# A minibinder against a Vibrio flagellar rod protein

The starting design was a 63-residue minibinder of two helices joined by a loop. It lay against a largely helical surface of its target, the flagellar basal body rod protein N-terminal domain-containing protein from Vibrio. All structures and binding effects were computed with a model, not measured.

Target sequence: MIDEITTRLLVLSMDMQQYKQQVTAVNVANVNTAGYTAKTVNFDTVLESLSQSHTRTELMQRIGAYQGERIEDLADVRDNHKHQSVKLDEEVLASSQAAGKYQTMAELLNRRLGLVRMGIKG

Starting design: MDEEDEEDEEDEEDEKEEKLLFLELYILDLIAKFLKIDGPDEFRKLVEEMEEVLEEADKVEAA

Predicted complex (target, then binder):
Amino acid sequence: MIDEITTRLLVLSMDMQQYKQQVTAVNVANVNTAGYTAKTVNFDTVLESLSQSHTRTELMQRIGAYQGERIEDLADVRDNHKHQSVKLDEEVLASSQAAGKYQTMAELLNRRLGLVRMGIKG
Amino acid sequence: MDEEDEEDEEDEEDEKEEKLLFLELYILDLIAKFLKIDGPDEFRKLVEEMEEVLEEADKVEAA
Repeated sequence: MIDEITTRLLVLSMDMQQYKQQVTAVNVANVNTAGYTAKTVNFDTVLESLSQSHTRTELMQRIGAYQGERIEDLADVRDNHKHQSVKLDEEVLASSQAAGKYQTMAELLNRRLGLVRMGIKG
Repeated sequence: MDEEDEEDEEDEEDEKEEKLLFLELYILDLIAKFLKIDGPDEFRKLVEEMEEVLEEADKVEAA
């Protein structure tokens, strides 16, 4: 069913946003750590791999494999070269944005899943 | 002719599978964009587009 693939993609995107929040929390915790450079994260490697799927079976298999891994192992983590030290206001904003994106995807996911509860009527 | 109905069903199912894959990859692309944008107006626009794509996929699957 279309819902299995799309639900898993939404869950994966939510995991990605949750991990971004964790990375910002670690940056904030190191605001006073000498030599620490703030970290940024993207998931371009995983997203590109998924986009290269040629069948729905292949796409599902790749999603399943990635969901079996720790989200930190899927992330492309880099030093933030523009900010050699932690800028607290920027990390708080990034965390808030990631939390908002998480919530937005969760609301979409809940609407897709909510059909089961309302679908009792048909 | 004996296999005609079965072949027609397979061709239709293959076409449906290709359409669904396209829509699923389109959702993936929207997710990739969503991960990188800022601002609530951009969030709303991308979510609306995702909902439209999901609705189309539901129609394709039900067909």

Below, residues belong to the binder unless marked as the target's. On helix 1, E17, L20, L21 and E24 gathered around target R56, while L28 and I31 covered target L9. Backbone groups at the turn into the loop hydrogen-bonded to target K101. Helix 2 ran back past target M105 and L108, pairing E51 with target R111 and D58 with target R112.

Each trial was built on the current lead, the best design at that point.

## Helix 1, the loop and helix 2

In trial 1, L25S+A32I+K36Q was predicted to weaken binding greatly. I32 rested more fully against target L47, but S25 lost the leucine's contact with target S51, and neutral Q36 gave up the salt bridge to target D44. These losses may have outweighed the added packing.

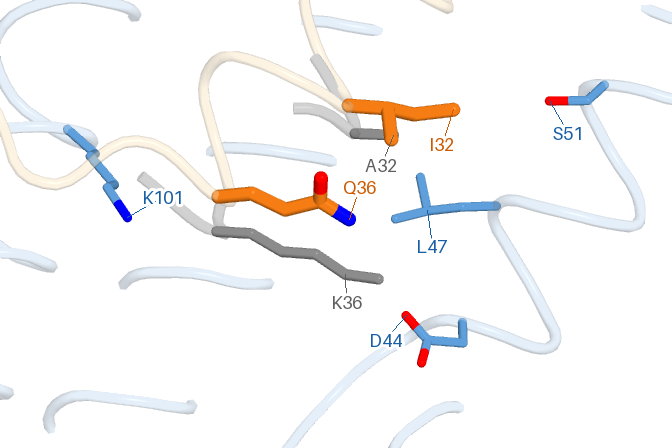
A32I and K36Q near target D44, L47, S51 and K101, with old side chains gray, new ones orange and target residues blue. Throughout, dashed lines are the polar contacts of just the one model drawn; a bond that most other predictions lack is treated as absent in the text.

L25P+D38F+E61R, in trial 2, was also predicted to weaken binding greatly. The original residues had touched target S51, Q97 and I2, respectively, but the variant could not be placed reliably. Proline lacks the backbone NH a helix needs, so disruption of helix 1 is a plausible cause.

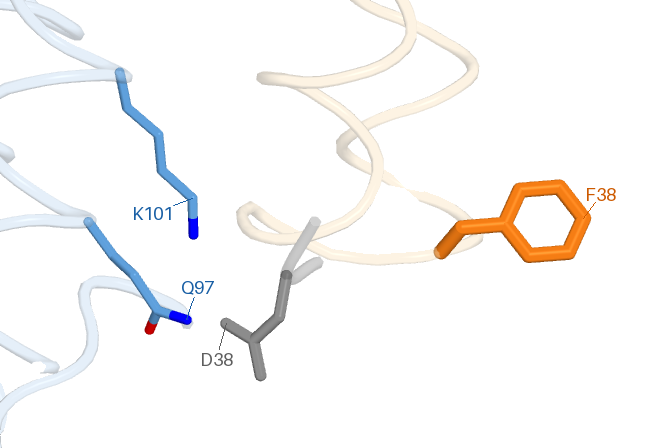
D38F near target Q97 and K101, with the variant laid onto the earlier design's pose.

Trial 3 introduced L20H+E24V+L54A, and predicted binding weakened. H20 gained a hydrogen bond to target D3, but the salt bridges from positions 17 and 24 to target R56 disappeared. On helix 2, the small A54 scarcely reached target T6 and R112, where leucine had packed.

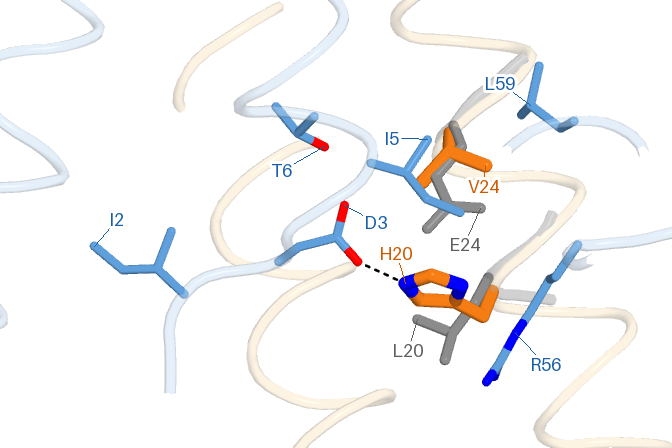
E24V and L20H near target D3, I5 and R56.

A large predicted weakening followed L21F+F43N+M50P in trial 4. F21 kept the leucine's neighbors, which suggests the trouble lay in helix 2. There, N43 largely withdrew from target K101, and P50 lost target M105 while possibly distorting the helix.

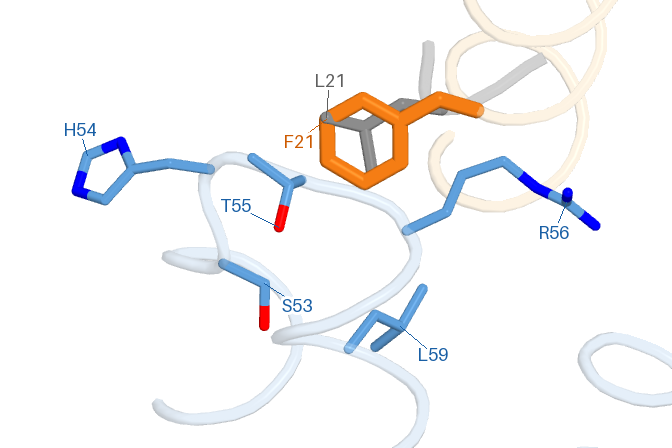
L21F beside target H54, T55 and R56.

In trial 5, A32K+L35N+D38N was predicted to strengthen binding. Alanine had only grazed target L47, whereas the long K32 lay against it, formed a salt bridge with target E48 and hydrogen-bonded to target S51. N35 replaced leucine's packing on target Q17 with a hydrogen bond and kept its backbone bond to target K101. In the loop, N38 eased away from target Q97. Better matching of polar partners probably helped, though no substitution was tested alone. This design became the current lead.

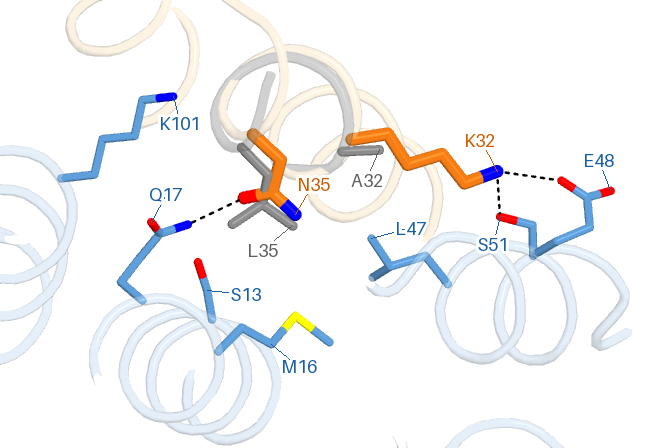
L35N and A32K near target Q17, L47, E48, S51 and K101.

## Around target R56 and the neighboring leucines

Trial 6, L21V+E24D+I27V, was predicted to weaken binding. Each substitution shortened a helix 1 side chain. V21 kept its partners and D24 still paired with target R56, but D24 no longer packed against target D3 and T6, and V27 lost target L9. The E17 salt bridge also went. Reach may therefore matter here alongside charge.

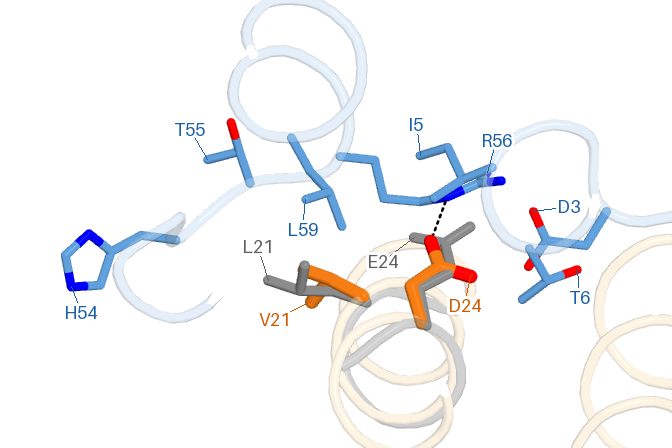
E24D and L21V near target D3, I5, T55 and R56.

L21K+F43Y left predicted binding about the same in trial 7. K21 still lay against target T55 and R56, its long carbon chain presumably standing in for leucine, and it hydrogen-bonded to the backbone of target H54. Y43 kept target K101 but lost target T104. Neither substitution was retained.

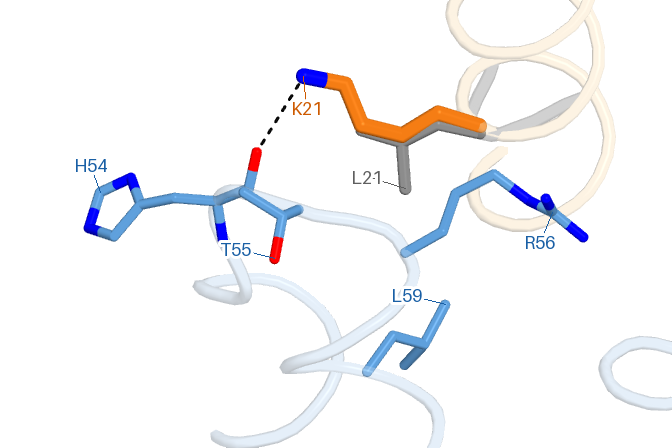
L21K beside target H54, T55 and R56.

With L28I+M50I in trial 8, binding was predicted to strengthen. I28 kept target L9 and L50 and traded polar target S51 for target L47 and L59, while I31 also gained target L47. On helix 2, I50 only brushed target M105 and L108, where methionine had packed. A closer fit of branched isoleucine among the target's leucines is a likely explanation, although the pair was not separated. Both substitutions were carried into the current lead.

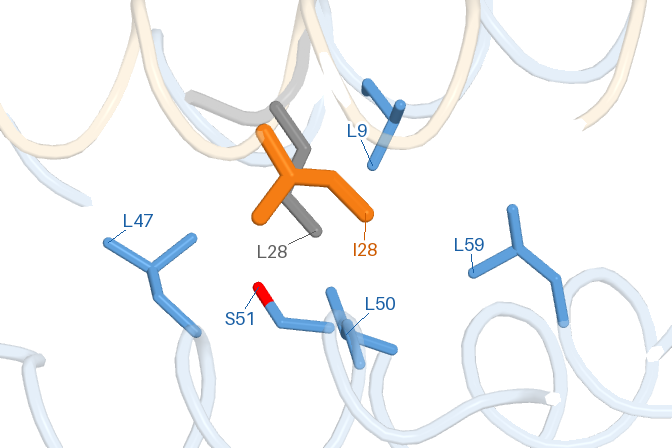
L28I among target L9, L47, L50, S51 and L59.

## The target's N-terminus and charged surfaces

Trial 9 made E24H+E55D+E61M and was predicted to weaken binding. Both E24 and E61 had sat near the like charge of target D3 while forming salt bridges with target R56. H24 hydrogen-bonded to target D3 and M61 packed against it, removing the repulsion but also those bridges. D55 hardly reached target R112.

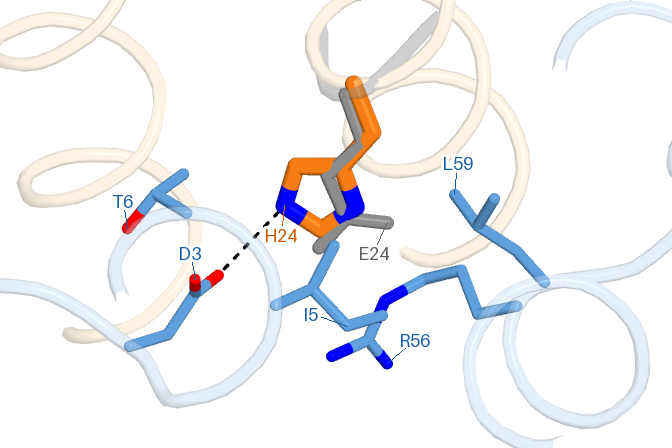
E24H near target D3, I5, R56 and L59.

E24H+E55D, in trial 10, likewise weakened predicted binding, so the drop did not require E61M. H24 again exchanged the salt bridge to target R56 for a hydrogen bond to target D3, and D58 lost contact with target I2.

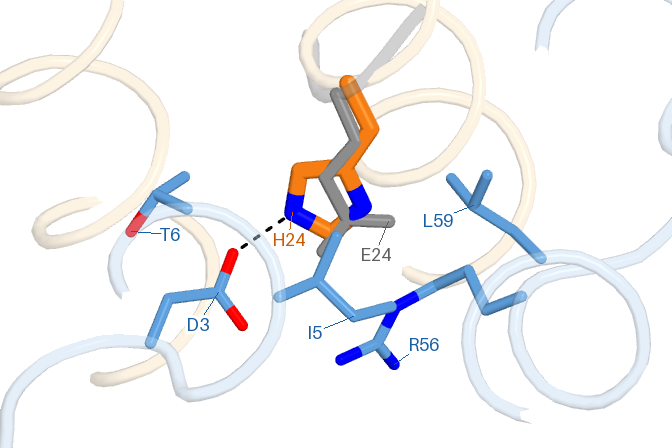
E24H with target D3, I5, T6 and R56.

In trial 11, K19T+E24H+I37V was predicted to weaken binding. Position 19 had no lasting target contact before or after, and V37 preserved the loop's backbone bond to target K101. H24 made the same exchange as before, making it the likeliest shared cause.

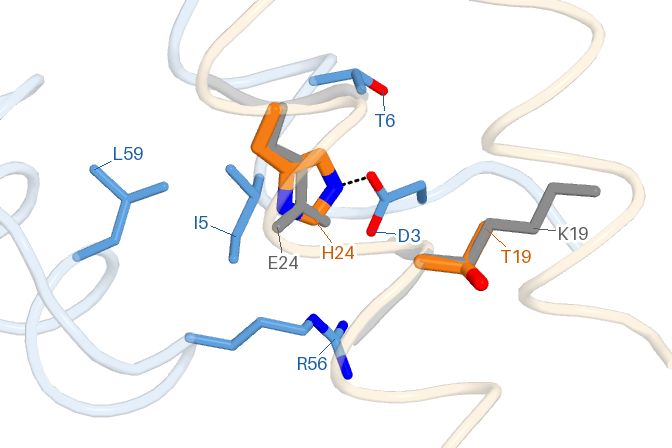
E24H and K19T, shown with target D3, I5 and R56.

Predicted binding weakened sharply with K32E+K36P+E61R in trial 12. E32 lost the bonds to target E48 and S51 and brought negative charge near target D44, whose salt bridge vanished with P36. R61 paired with target D3 but approached the positive target R56 and R112. Mismatched charges and a proline at the end of helix 1 could both have contributed.

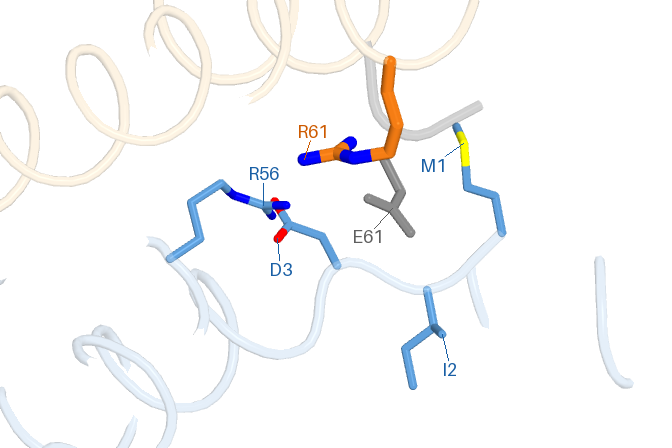
E61R near target I2, D3 and R56.

## The target helix from Q97 to R112, and the site by target D3

Trial 13, L21H+F34W+D58I, was predicted to weaken binding. H21 added a hydrogen bond to the backbone of target S53, and W34 kept phenylalanine's partners. Nonpolar I58 lost both the salt bridge to target R112 and the hydrogen bond to the backbone of target D3, perhaps the main cost.

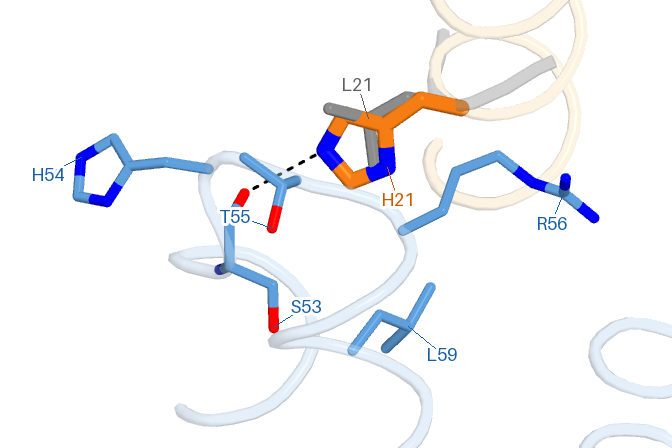
L21H beside target S53, H54, T55 and R56.

F43V+L54I made little difference to predicted binding in trial 14 and was not kept. The smaller V43 still reached target K101 and T104. I54 held target T6, L10 and R112 but released target L108, which V47 picked up, possibly compensating.

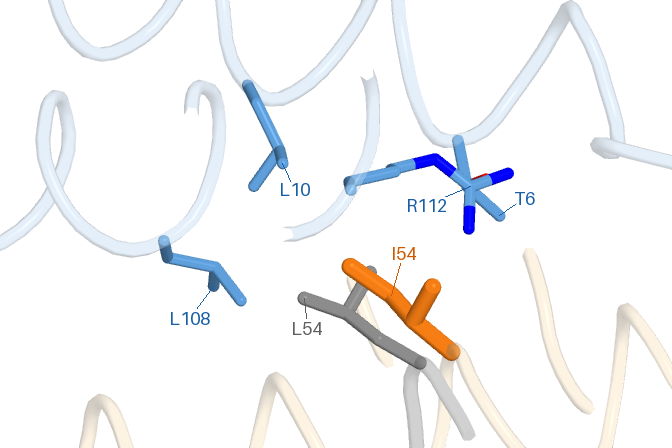
L54I among target T6, L10, L108 and R112.

In trial 15, E24H+E51D weakened predicted binding. D51 kept the salt bridge to target R111 and added one to target R112. That apparently did not offset the changes on helix 1, where H24 left target R56, hydrogen-bonding to target D3 and T6 instead, and I27 lost target T6 and L9.

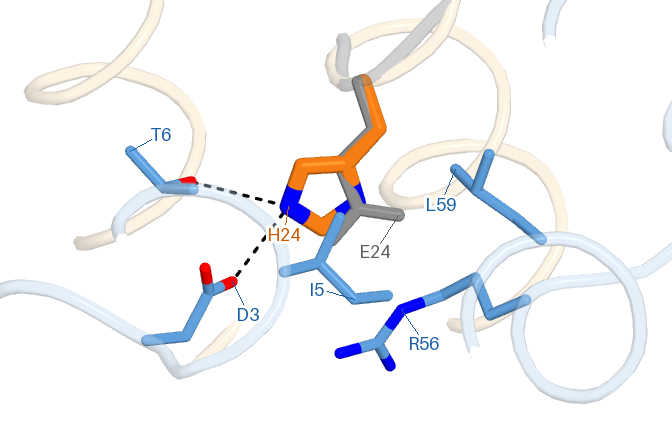
E24H near target D3, T6 and R56.

E17R+E24R+F34L was predicted to weaken binding in trial 16. R24 paired with target D3, but the charge reversals removed helix 1's salt bridges to target R56, and L20 and L21 lost hold of it too. Repulsion between R24 and that arginine may have contributed. The smaller L34 no longer reached target T104.

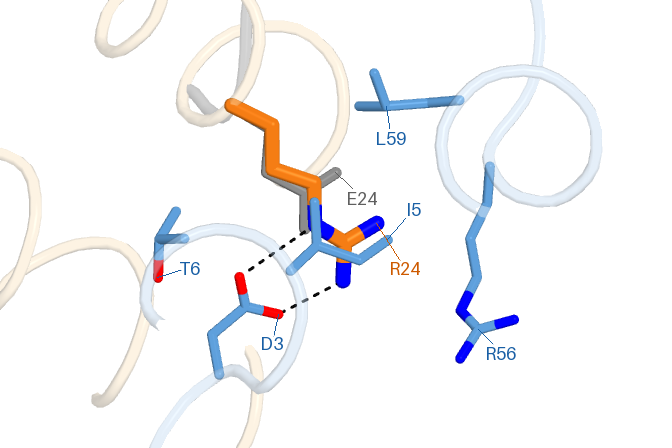
E24R near target D3, R56 and L59.

Trial 17 combined K36Y+V47R+L54F, and predicted binding weakened. Y36 replaced the salt bridge to target D44 with a hydrogen bond. Position 47 shifted from target T104 to target L108, putting positive charge near target R111. F54 lost target L10 and L108, suggesting that a rigid ring fitted less well than leucine.

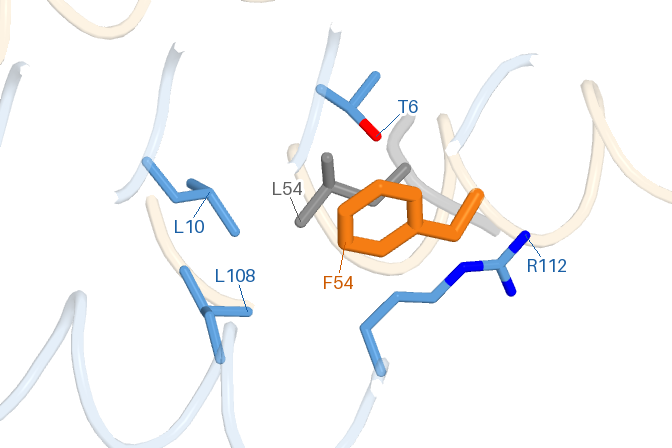
L54F among target T6, L10, L108 and R112.

With E24Y+I37V+D58E in trial 18, predicted binding was essentially unchanged, and the current lead stayed. Y24 lost the salt bridge to target R56 but still lay against it, reached target L59 and hydrogen-bonded to target D3. V37 kept its backbone bond, and E58 kept target R112 while losing target I2 and D3. The salt bridge at position 24 thus appeared dispensable here, and the contacts do not explain why similar histidine variants fared worse.

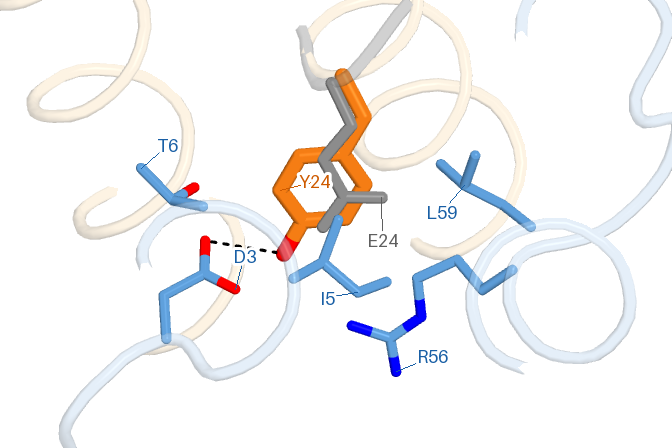
E24Y near target D3, I5, R56 and L59.

## The whole interface

The best design came from trial 8 and carried L28I+A32K+L35N+D38N+M50I. Its interface was modelled confidently, and it was predicted to bind far more strongly than the starting design.

Final design: MDEEDEEDEEDEEDEKEEKLLFLELYIIDLIKKFNKINGPDEFRKLVEEIEEVLEEADKVEAA

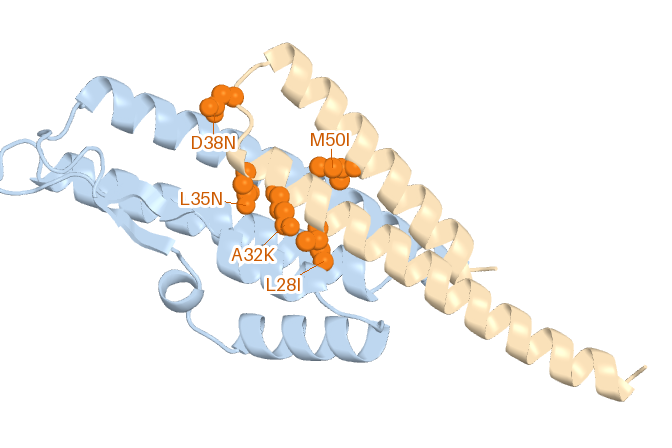
The final complex, with the target pale blue, the binder pale orange and side chains that differ from the start as orange spheres.

The predictions favor a hydrophobic center with well-matched polar edges, although substitutions always came in groups and individual preferences are inferred. At the center, they favor branched aliphatic residues at 27, 28 and 31 against the patch formed by target L9, L47, L50 and L59. Leucine or isoleucine suits position 54, and F34 covers target K101, T104 and M105.

At the edges, they favor lysines at 32 and 36 facing target E48 and D44, asparagine at 35 facing target Q17, and a turn that offers its backbone to target K101. Acidic residues at 17, 51 and 58 complement target R56, R111 and R112. Glutamate is the best-supported choice at 24, with tyrosine tolerated in one combination, while positions 21 and 43 allow some variety.

The predictions argue against prolines in the helices, charge reversals at the salt bridges, histidine or shorter side chains at 24, and alanine or phenylalanine at 54.